# Mutations in a minibinder against an Activator of Hsp90 ATPase homologue

The target was the Activator of Hsp90 ATPase homologue 1/2-like C-terminal domain-containing protein.

Target sequence: MATNISTILLNASLEKVWNTLTQPELVKQWQYGSDLITDWKIGNEIRFRNEWEGQVFEQWGTVLEVIPNQKIKYSLFFPRPELEDKPENYFIMSYILSEENHKIKLEIVQEDNRPGAAQEKPQDEQNPILQGLKTLIES

Starting binder: DKEFNKQVLFVINSAIQDLFVGHSNISEEKVKELFKEKGLEKEFDKYLSLKKKLVEALKNSKNPKDIKDKFSKEEWLEAYKFLKIIYER

Computed backbone of the complex, before any changes:
Amino acid sequence: MATNISTILLNASLEKVWNTLTQPELVKQWQYGSDLITDWKIGNEIRFRNEWEGQVFEQWGTVLEVIPNQKIKYSLFFPRPELEDKPENYFIMSYILSEENHKIKLEIVQEDNRPGAAQEKPQDEQNPILQGLKTLIES
Amino acid sequence: DKEFNKQVLFVINSAIQDLFVGHSNISEEKVKELFKEKGLEKEFDKYLSLKKKLVEALKNSKNPKDIKDKFSKEEWLEAYKFLKIIYER
């Protein structure tokens, strides 16, 4: 098992941070064009969809926890050849918001139990996706 | 070509997953060990080069699907081949 944590500090309102993490039109901007499809209701599906040149690639899972302006948790399956669609092959993703030093602290936590899971160094805004997210939120 | 476009889309989404919040599903050191075990030590440097090129292309594009022309067909097919080796370990 690996637990991978990314942390950024954001100079923006809590509402703007929350909306950027949850609204499909904003998620599309920081997740490289992925279409987020969900109603954010616990037990319902969450899906990320990419379409290109007539081909479709999707990741899917279940909404596990939603605490407005504080926390989101969902499972996520990245399909690949010969990987069975079973609970042990899902990521568990969490977005956790708190206040730190008069800014909004965002932690993105991935729990990975898949075969060959890698433990990575903690990430911050030097990561390109997190940098794009921070720029979008603070613009 | 439907099959080629499907492979490109898979490579792109695999790269986005590796970049998303800094999470990857296999360490570079383990990929090197895997390639050595399969007699592919010389291909490991090519794998690293393609991965670096793909990451840089993604960083410079708002729509990662627009990066298709930045790689040759051969480069896309090699990237797909390397991902298959990793995923089928």
């Amino acid at each position: 098992m690996a637990t991978n944590i990314s942390t950024i500090l954001l100079n923006a309102s809590l509402e703007k941070v929350w909306n950027t993490l949850t609204q499909p039109e904003l998620v599309k901007q920081w997740q490289y064009g992925s279409d987020l499809i969900t109603d954010w209701k616990i037990g319902n599906e969450i899906r990320f969809r990419n379409e290109w040149e007539g081909q479709v690639f999707e990741q899917w899972g279940t909404v596990l926890e939603v605490i407005p302006n504080q926390k989101i948790k969902y499972s996520l399956f990245f399909p690949r050849p010969e990987l069975e669609d079973k609970p042990e092959n899902y990521f568990i993703m969490s977005y956790i918001l708190s206040e730190e030093n008069h800014k909004i602290k965002l932690e993105i936590v991935q729990e990975d139990n898949r075969p060959g899971a890698a433990q990575e160094k903690p990430q911050d805004e030097q990561n390109p996706i997190l940098q794009g997210l921070k720029t979008l939120i603070e613009s | 070509d439907k099959e080629f476009n499907k492979q490109v889309l898979f490579v792109i989404n695999s790269a986005i997953q590796d970049l998303f919040v800094g999470h990857s599903n296999i360490s570079e050191e383990k990929v090197k060990e895997l390639f050595k075990e399969k007699g592919l030590e010389k291909e490991f440097d090519k794998y690293l080069s393609l991965k670096k090129k793909l990451v840089e292309a993604l960083k410079n594009s708002k729509n990662p699907k627009d990066i298709k022309d930045k790689f040759s067909k051969e480069e896309w097919l090699e990237a797909y081949k390397f991902l298959k080796i990793i995923y089928e370990r």

All structures and binding effects described here are computed predictions, not experimental findings.

## Helix 1 and the target's aromatic residues

The binder mutations K6S+S14M were flagged for a predicted affinity loss against the starting design. In helix 1, S6 kept the lysine's contact with target Q55, and M14 reached target F78 and R80. Binder N13 lost F78, perhaps displaced by the longer methionine.

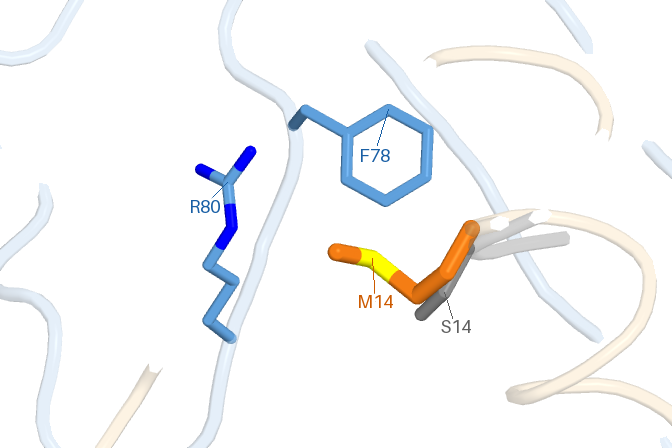
S14M beside target F78 and R80, with the old side chain gray, the new one orange and target residues blue. Each close-up shows one of several predicted models, with close polar atoms joined by dashes; the text goes by what most predictions agree on, which may be fewer bonds.

With L9G+N13Q+F20L+S24V, predicted binding went down. L9 had lain across target W52, Q55, V56 and F57, a patch that glycine could hardly cover. Q13 lacked the asparagine's hydrogen bond to target N50, and L20 lost target W30 and M93. Reduced hydrophobic burial was a plausible cause.

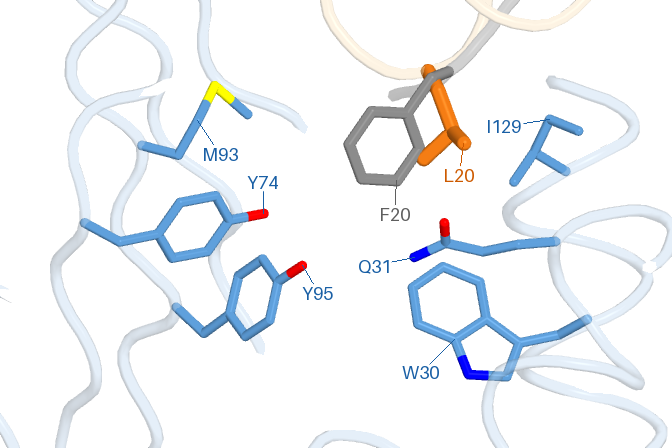
F20L with target W30, Q31, M93, I129 and nearby residues.

N5Q+Q17I+S24F+K59W was logged next, and predicted affinity worsened sharply. Binder N5 had touched target W52 and E53, Q17 had met F78 and F91, and K59 had rested against P128. The mutant could not be placed reliably on the target, so no new contacts could explain the loss.

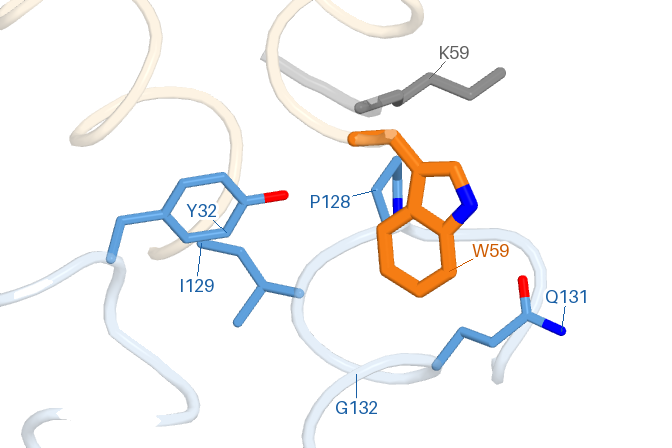
K59W near target Y32, P128 and I129.

Through V8I+L9P+K30E+K65Y, modelled affinity fell steeply. Y65 hydrogen-bonded to target E53, but binder positions 5, 8 and 65 all lost target W52, and P9 retained only W52 and F57. Proline lacks a backbone amide hydrogen and may have distorted helix 1.

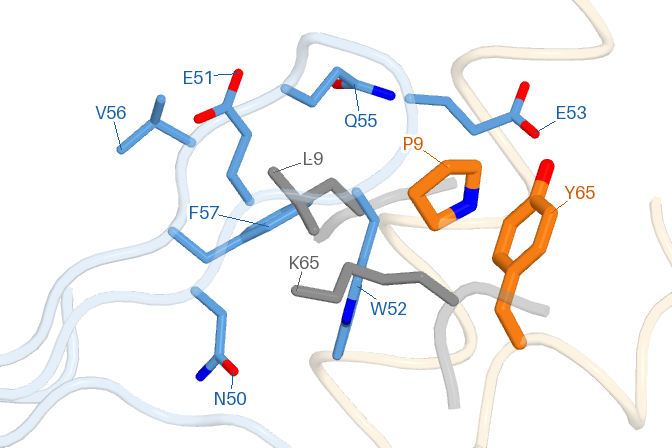
L9P and K65Y around target W52, E53, Q55 and F57.

## The end of helix 1 and the adjoining loop

F20Y+I26P was flagged as making little predicted difference, and the starting design was kept. Y20 preserved the ring's contacts with target W30, M93 and I129 and added a hydrogen bond to target Y95, whose benefit may have been offset by the cost of burying a hydroxyl. Loop position 26 stayed peripheral.

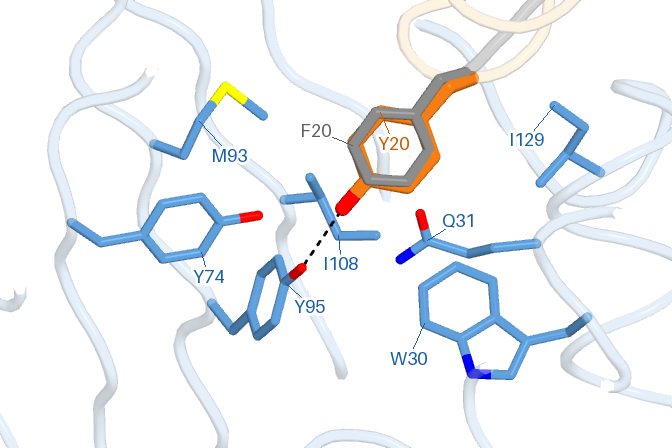
F20Y among target W30, M93, Y95 and I129.

Under I16L+L58A+K59R+R89K, computed binding declined. L16 and R59 preserved contacts with target Y32 and P128, respectively, and the A58 backbone gained a hydrogen bond to Y32. At the binder's C terminus, K89 lost the arginine's hydrogen bond to the target P115 backbone, a possible contributor.

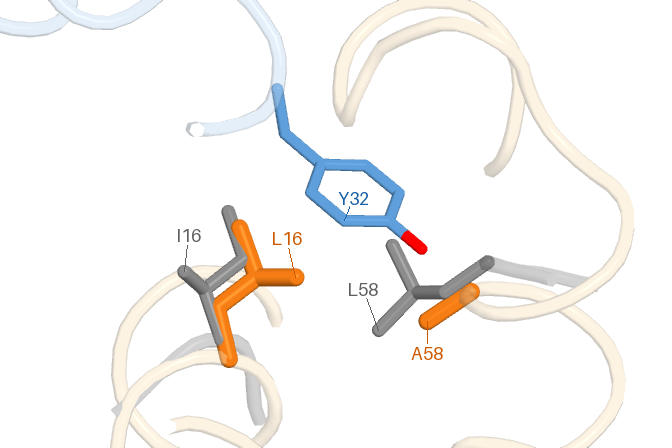
I16L and L58A beside target Y32.

For N13Q+S24I, predicted affinity improved, making this the best design so far. Q13 kept the hydrogen bond to target N50 and the contacts with F57 and F78. I24 had no lasting contact, but its loop neighbors adjusted: binder H23 gained target F91 and a backbone hydrogen bond to R114, and binder N25 reached A118. The gain may therefore have come from a better-seated loop.

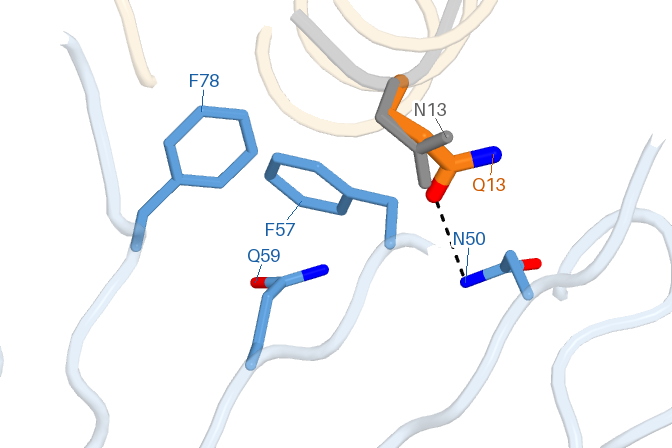
N13Q with target N50, F57, Q59 and F78.

When F20I+V21G+H23G+K59G was added, modelled affinity rose again, and the mutations were carried forward. I20 held target W30 and I129 and gained Q31, while losing I108 and L130. G21 kept a backbone hydrogen bond to target Q110, whereas G23 and G59 gave up most of their contacts. Binder I16 and L19 gained target I129 and N127, respectively, suggesting that less bulk let helix 1 settle closer.

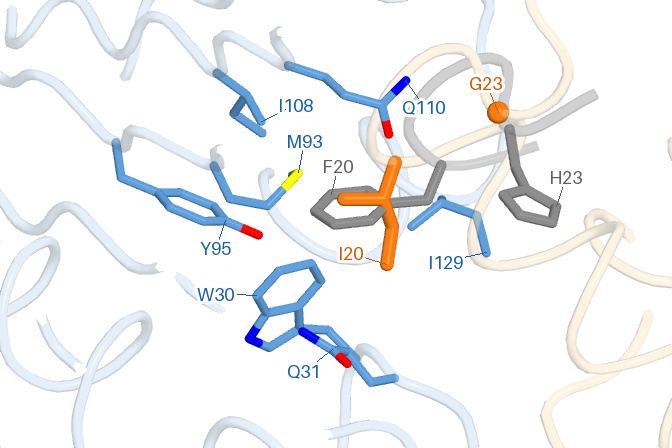
F20I and H23G near target W30, Q31, Q110 and I129.

N5L+S14L+I20V+N25G was flagged for a large predicted loss relative to that design. L5 left target W52, the shorter V20 kept only W30, and G25 lost hydrogen bonds to target N4, D112 and E120. L14 still met F78. Binder L9, F10 and L19 also shed contacts, consistent with loosening along the helix.

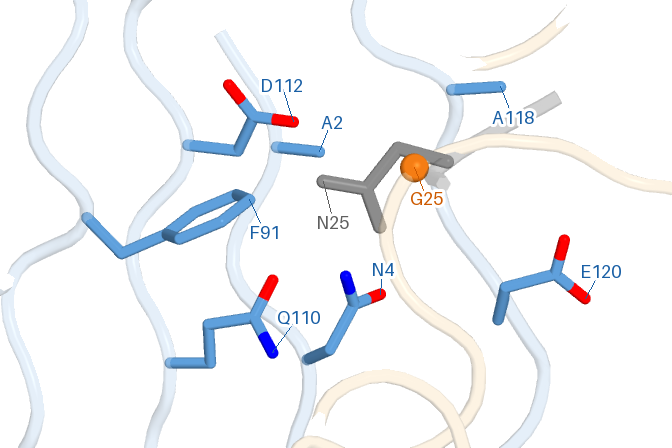
N25G near target N4, D112, A118 and E120.

## Around target W52

With V8A+L48I, predicted binding dropped sharply. A8 still touched target W52, and position 48 in helix 3 stayed off the target. Binder K68 even gained a salt bridge to target E53. The contacts did not explain the result.

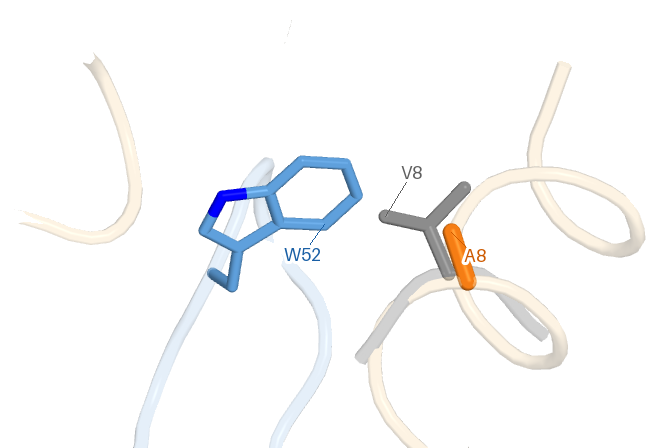
V8A beside target W52.

I20L+N25A+L48I+K68A left predicted affinity about the same and was not adopted. L20 kept target W30 and I129, and A68 still reached W52. A25 lost the asparagine's hydrogen bonds, suggesting that these were dispensable, although new contacts, such as binder Q17 with target F91, may have compensated.

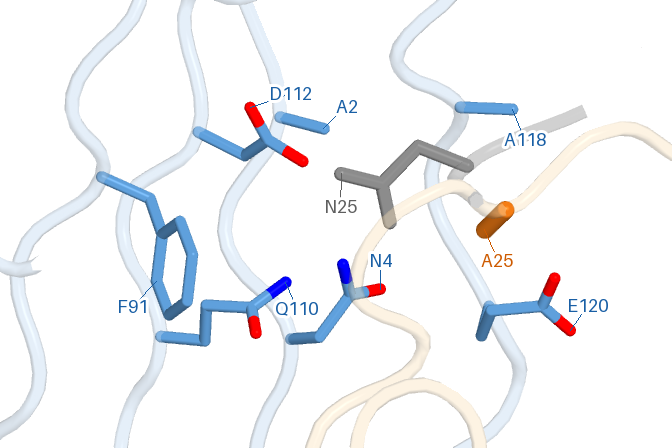
N25A near target N4, D112, A118 and E120.

Through V8A+P64I+K68A+K84I, modelled affinity rose, giving a new best design so far. In helix 4, position 64 moved from target Y32 to N50 and W52, joining A8 and A68 around the tryptophan. In helix 5, I84 settled against target P81, which the lysine had only grazed. Added nonpolar contact may have outweighed the lost hydrogen bonds from binder Q13 and G21. V8A had also appeared in a much weaker prediction, so its effect was unresolved.

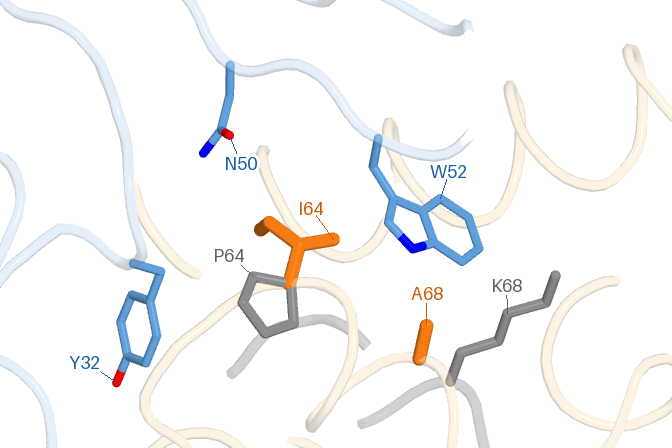
P64I and K68A with target Y32, N50 and W52.

## Binder positions 10 and 19

F10Q+I16F+L19G+G23Y drew a flag for a large predicted affinity loss. F10 had spanned target F57, F78, R80 and P81, whereas polar Q10 kept only F57. G19 lost the leucine's hold on target N127, P128 and I129. F16 added Q31, but Y23 found no stable partner. The binder shifted, plausibly because hydrophobic anchors at both ends of the helix were gone.

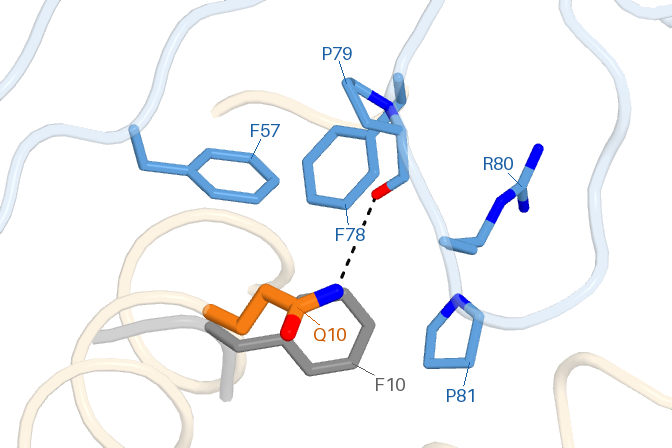
F10Q near target F57, F78, R80 and P81.

Under F10Q+L19P+I64F+Y80L, computed binding also fell steeply. Q10 again retained only target F57, and P19 lost the N127 to I129 stretch, including the backbone hydrogen bond. F64 lost target W52, and L80 made no stable contact. Another shift in position supported the anchoring interpretation, without separating positions 10 and 19.

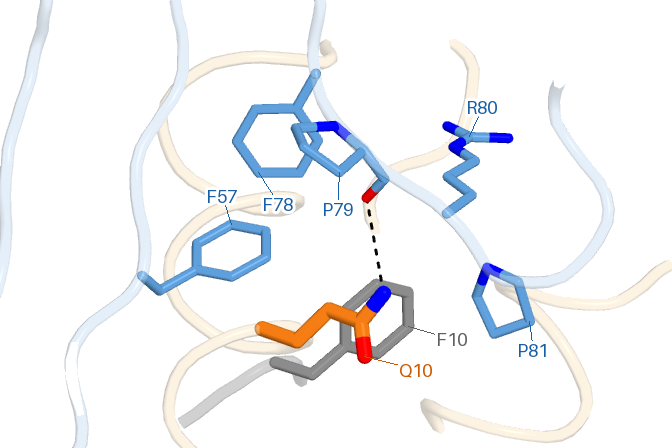
F10Q with target F57, F78, P79, R80 and P81.

## The loop, helix 1 and the flanking helices

For K6Y+G22E+L58F+Y80W, predicted affinity worsened greatly. Y6 added target F57 and F58 added P128 and I129, while W80 stayed off the target. E22 lost the glycine's backbone hydrogen bond to target Q123 and lay loosely near F91 and Q110. The loop may have needed glycine's flexibility.

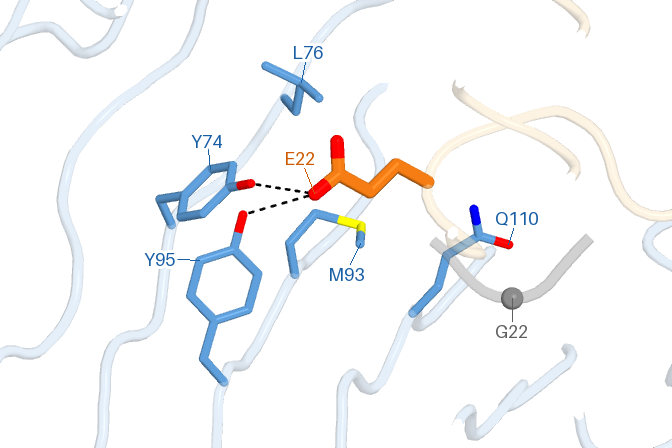
G22E near target L76, M93 and Q110, with the old binder laid onto the new pose.

When K6N+G22T+K65W+I84M was introduced, modelled affinity fell sharply. N6, W65 and M84 largely repeated their predecessors' contacts. T22 met target L76 and M93 but, like E22, lost the Q123 hydrogen bond, and binder Q17 again lost target F91. This also fitted a preference for glycine, although position 6 had changed in both designs.

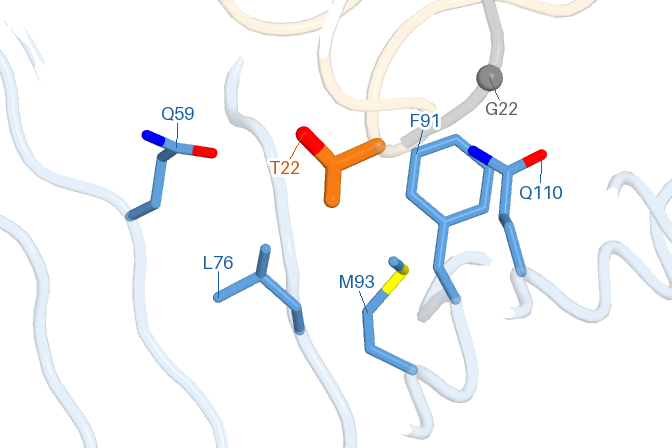
G22T near target L76, F91 and M93, with the old binder laid onto the new pose.

K6L+Q17P+I26F+I84L was flagged for a large predicted loss. L6 loosened from target Q55, L84 moved from target P81 to R80, and F26 remained peripheral. P17 kept target F78 and gained L76 and a backbone hydrogen bond to Q110, but lost F91. Proline may have bent helix 1, since binder F10, Q13 and I20 also lost contacts.

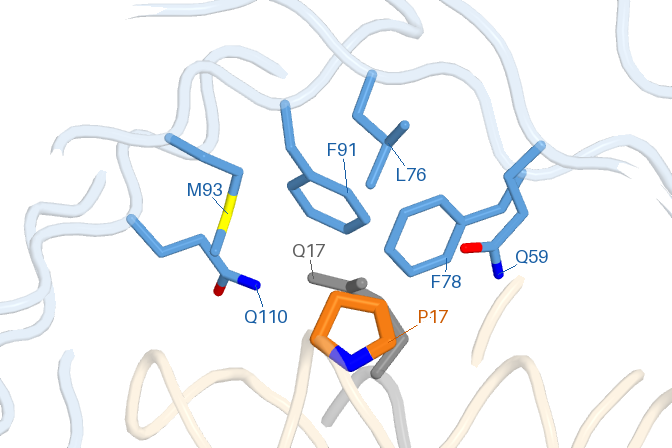
Q17P among target L76, F78, F91 and Q110.

With L58D+K65V, predicted binding went far down. D58 retained the leucine's contact and backbone hydrogen bond with target Y32, and V65 made firmer contact with target W52. However, binder I20 lost target W30 and binder V55 lost P128. A carboxylate in this largely nonpolar region may have been costly to bury.

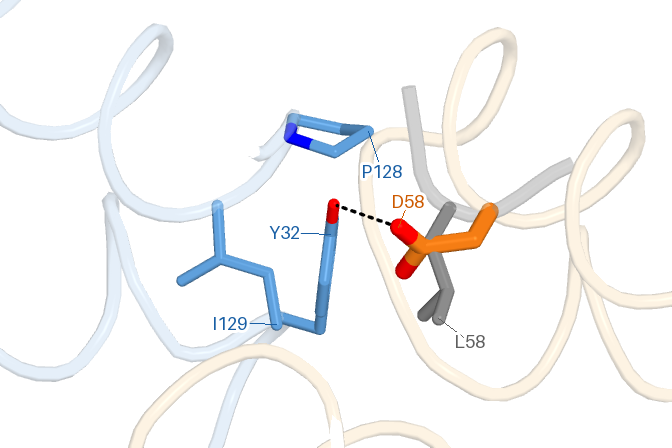
L58D near target Y32, P128 and I129.

## What the predictions favored

The best design overall combined N13Q+S24I, F20I+V21G+H23G+K59G and V8A+P64I+K68A+K84I. It had a confidently modelled interface and was predicted to bind far better than the start.

Final binder: DKEFNKQALFVIQSAIQDLIGGGINISEEKVKELFKEKGLEKEFDKYLSLKKKLVEALGNSKNIKDIADKFSKEEWLEAYKFLIIIYER

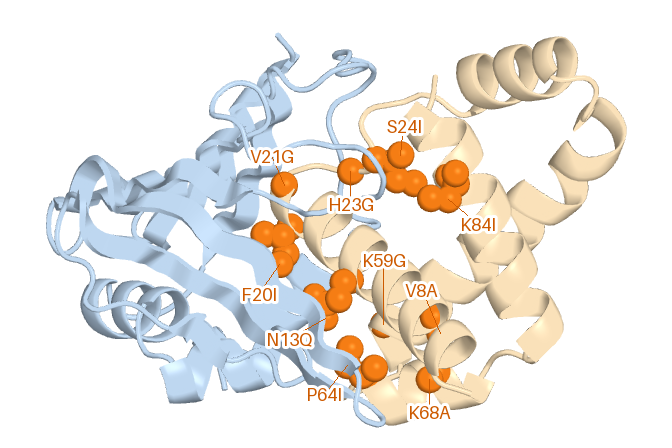
The final complex, with the target pale blue, the binder pale orange and side chains differing from the start as orange spheres.

Because mutations always came in groups, preferences at single positions remained inferences. The predictions favored an intact helix 1 with large hydrophobic side chains: binder L9 against target W52 and F57, F10 against target F57, F78, R80 and P81, and L19 against target P128 and I129. Binder position 20 suited isoleucine, leucine or an aromatic ring reaching target W30 and I129. Between these anchors, the amides of binder Q13 and Q17 lay against target F78.

Around the helix, the predictions favored nonpolar support from binder L58 at target Y32, I64 and A68 at target W52, and I84 at target P81, along with glycines at binder positions 21 to 23 and 59. They argued against proline in helix 1, stripping the hydrophobic side chains from positions 9, 10 or 19, replacing G22, and placing an acid at position 58. An extra hydrogen bond or salt bridge did not reliably raise predicted affinity.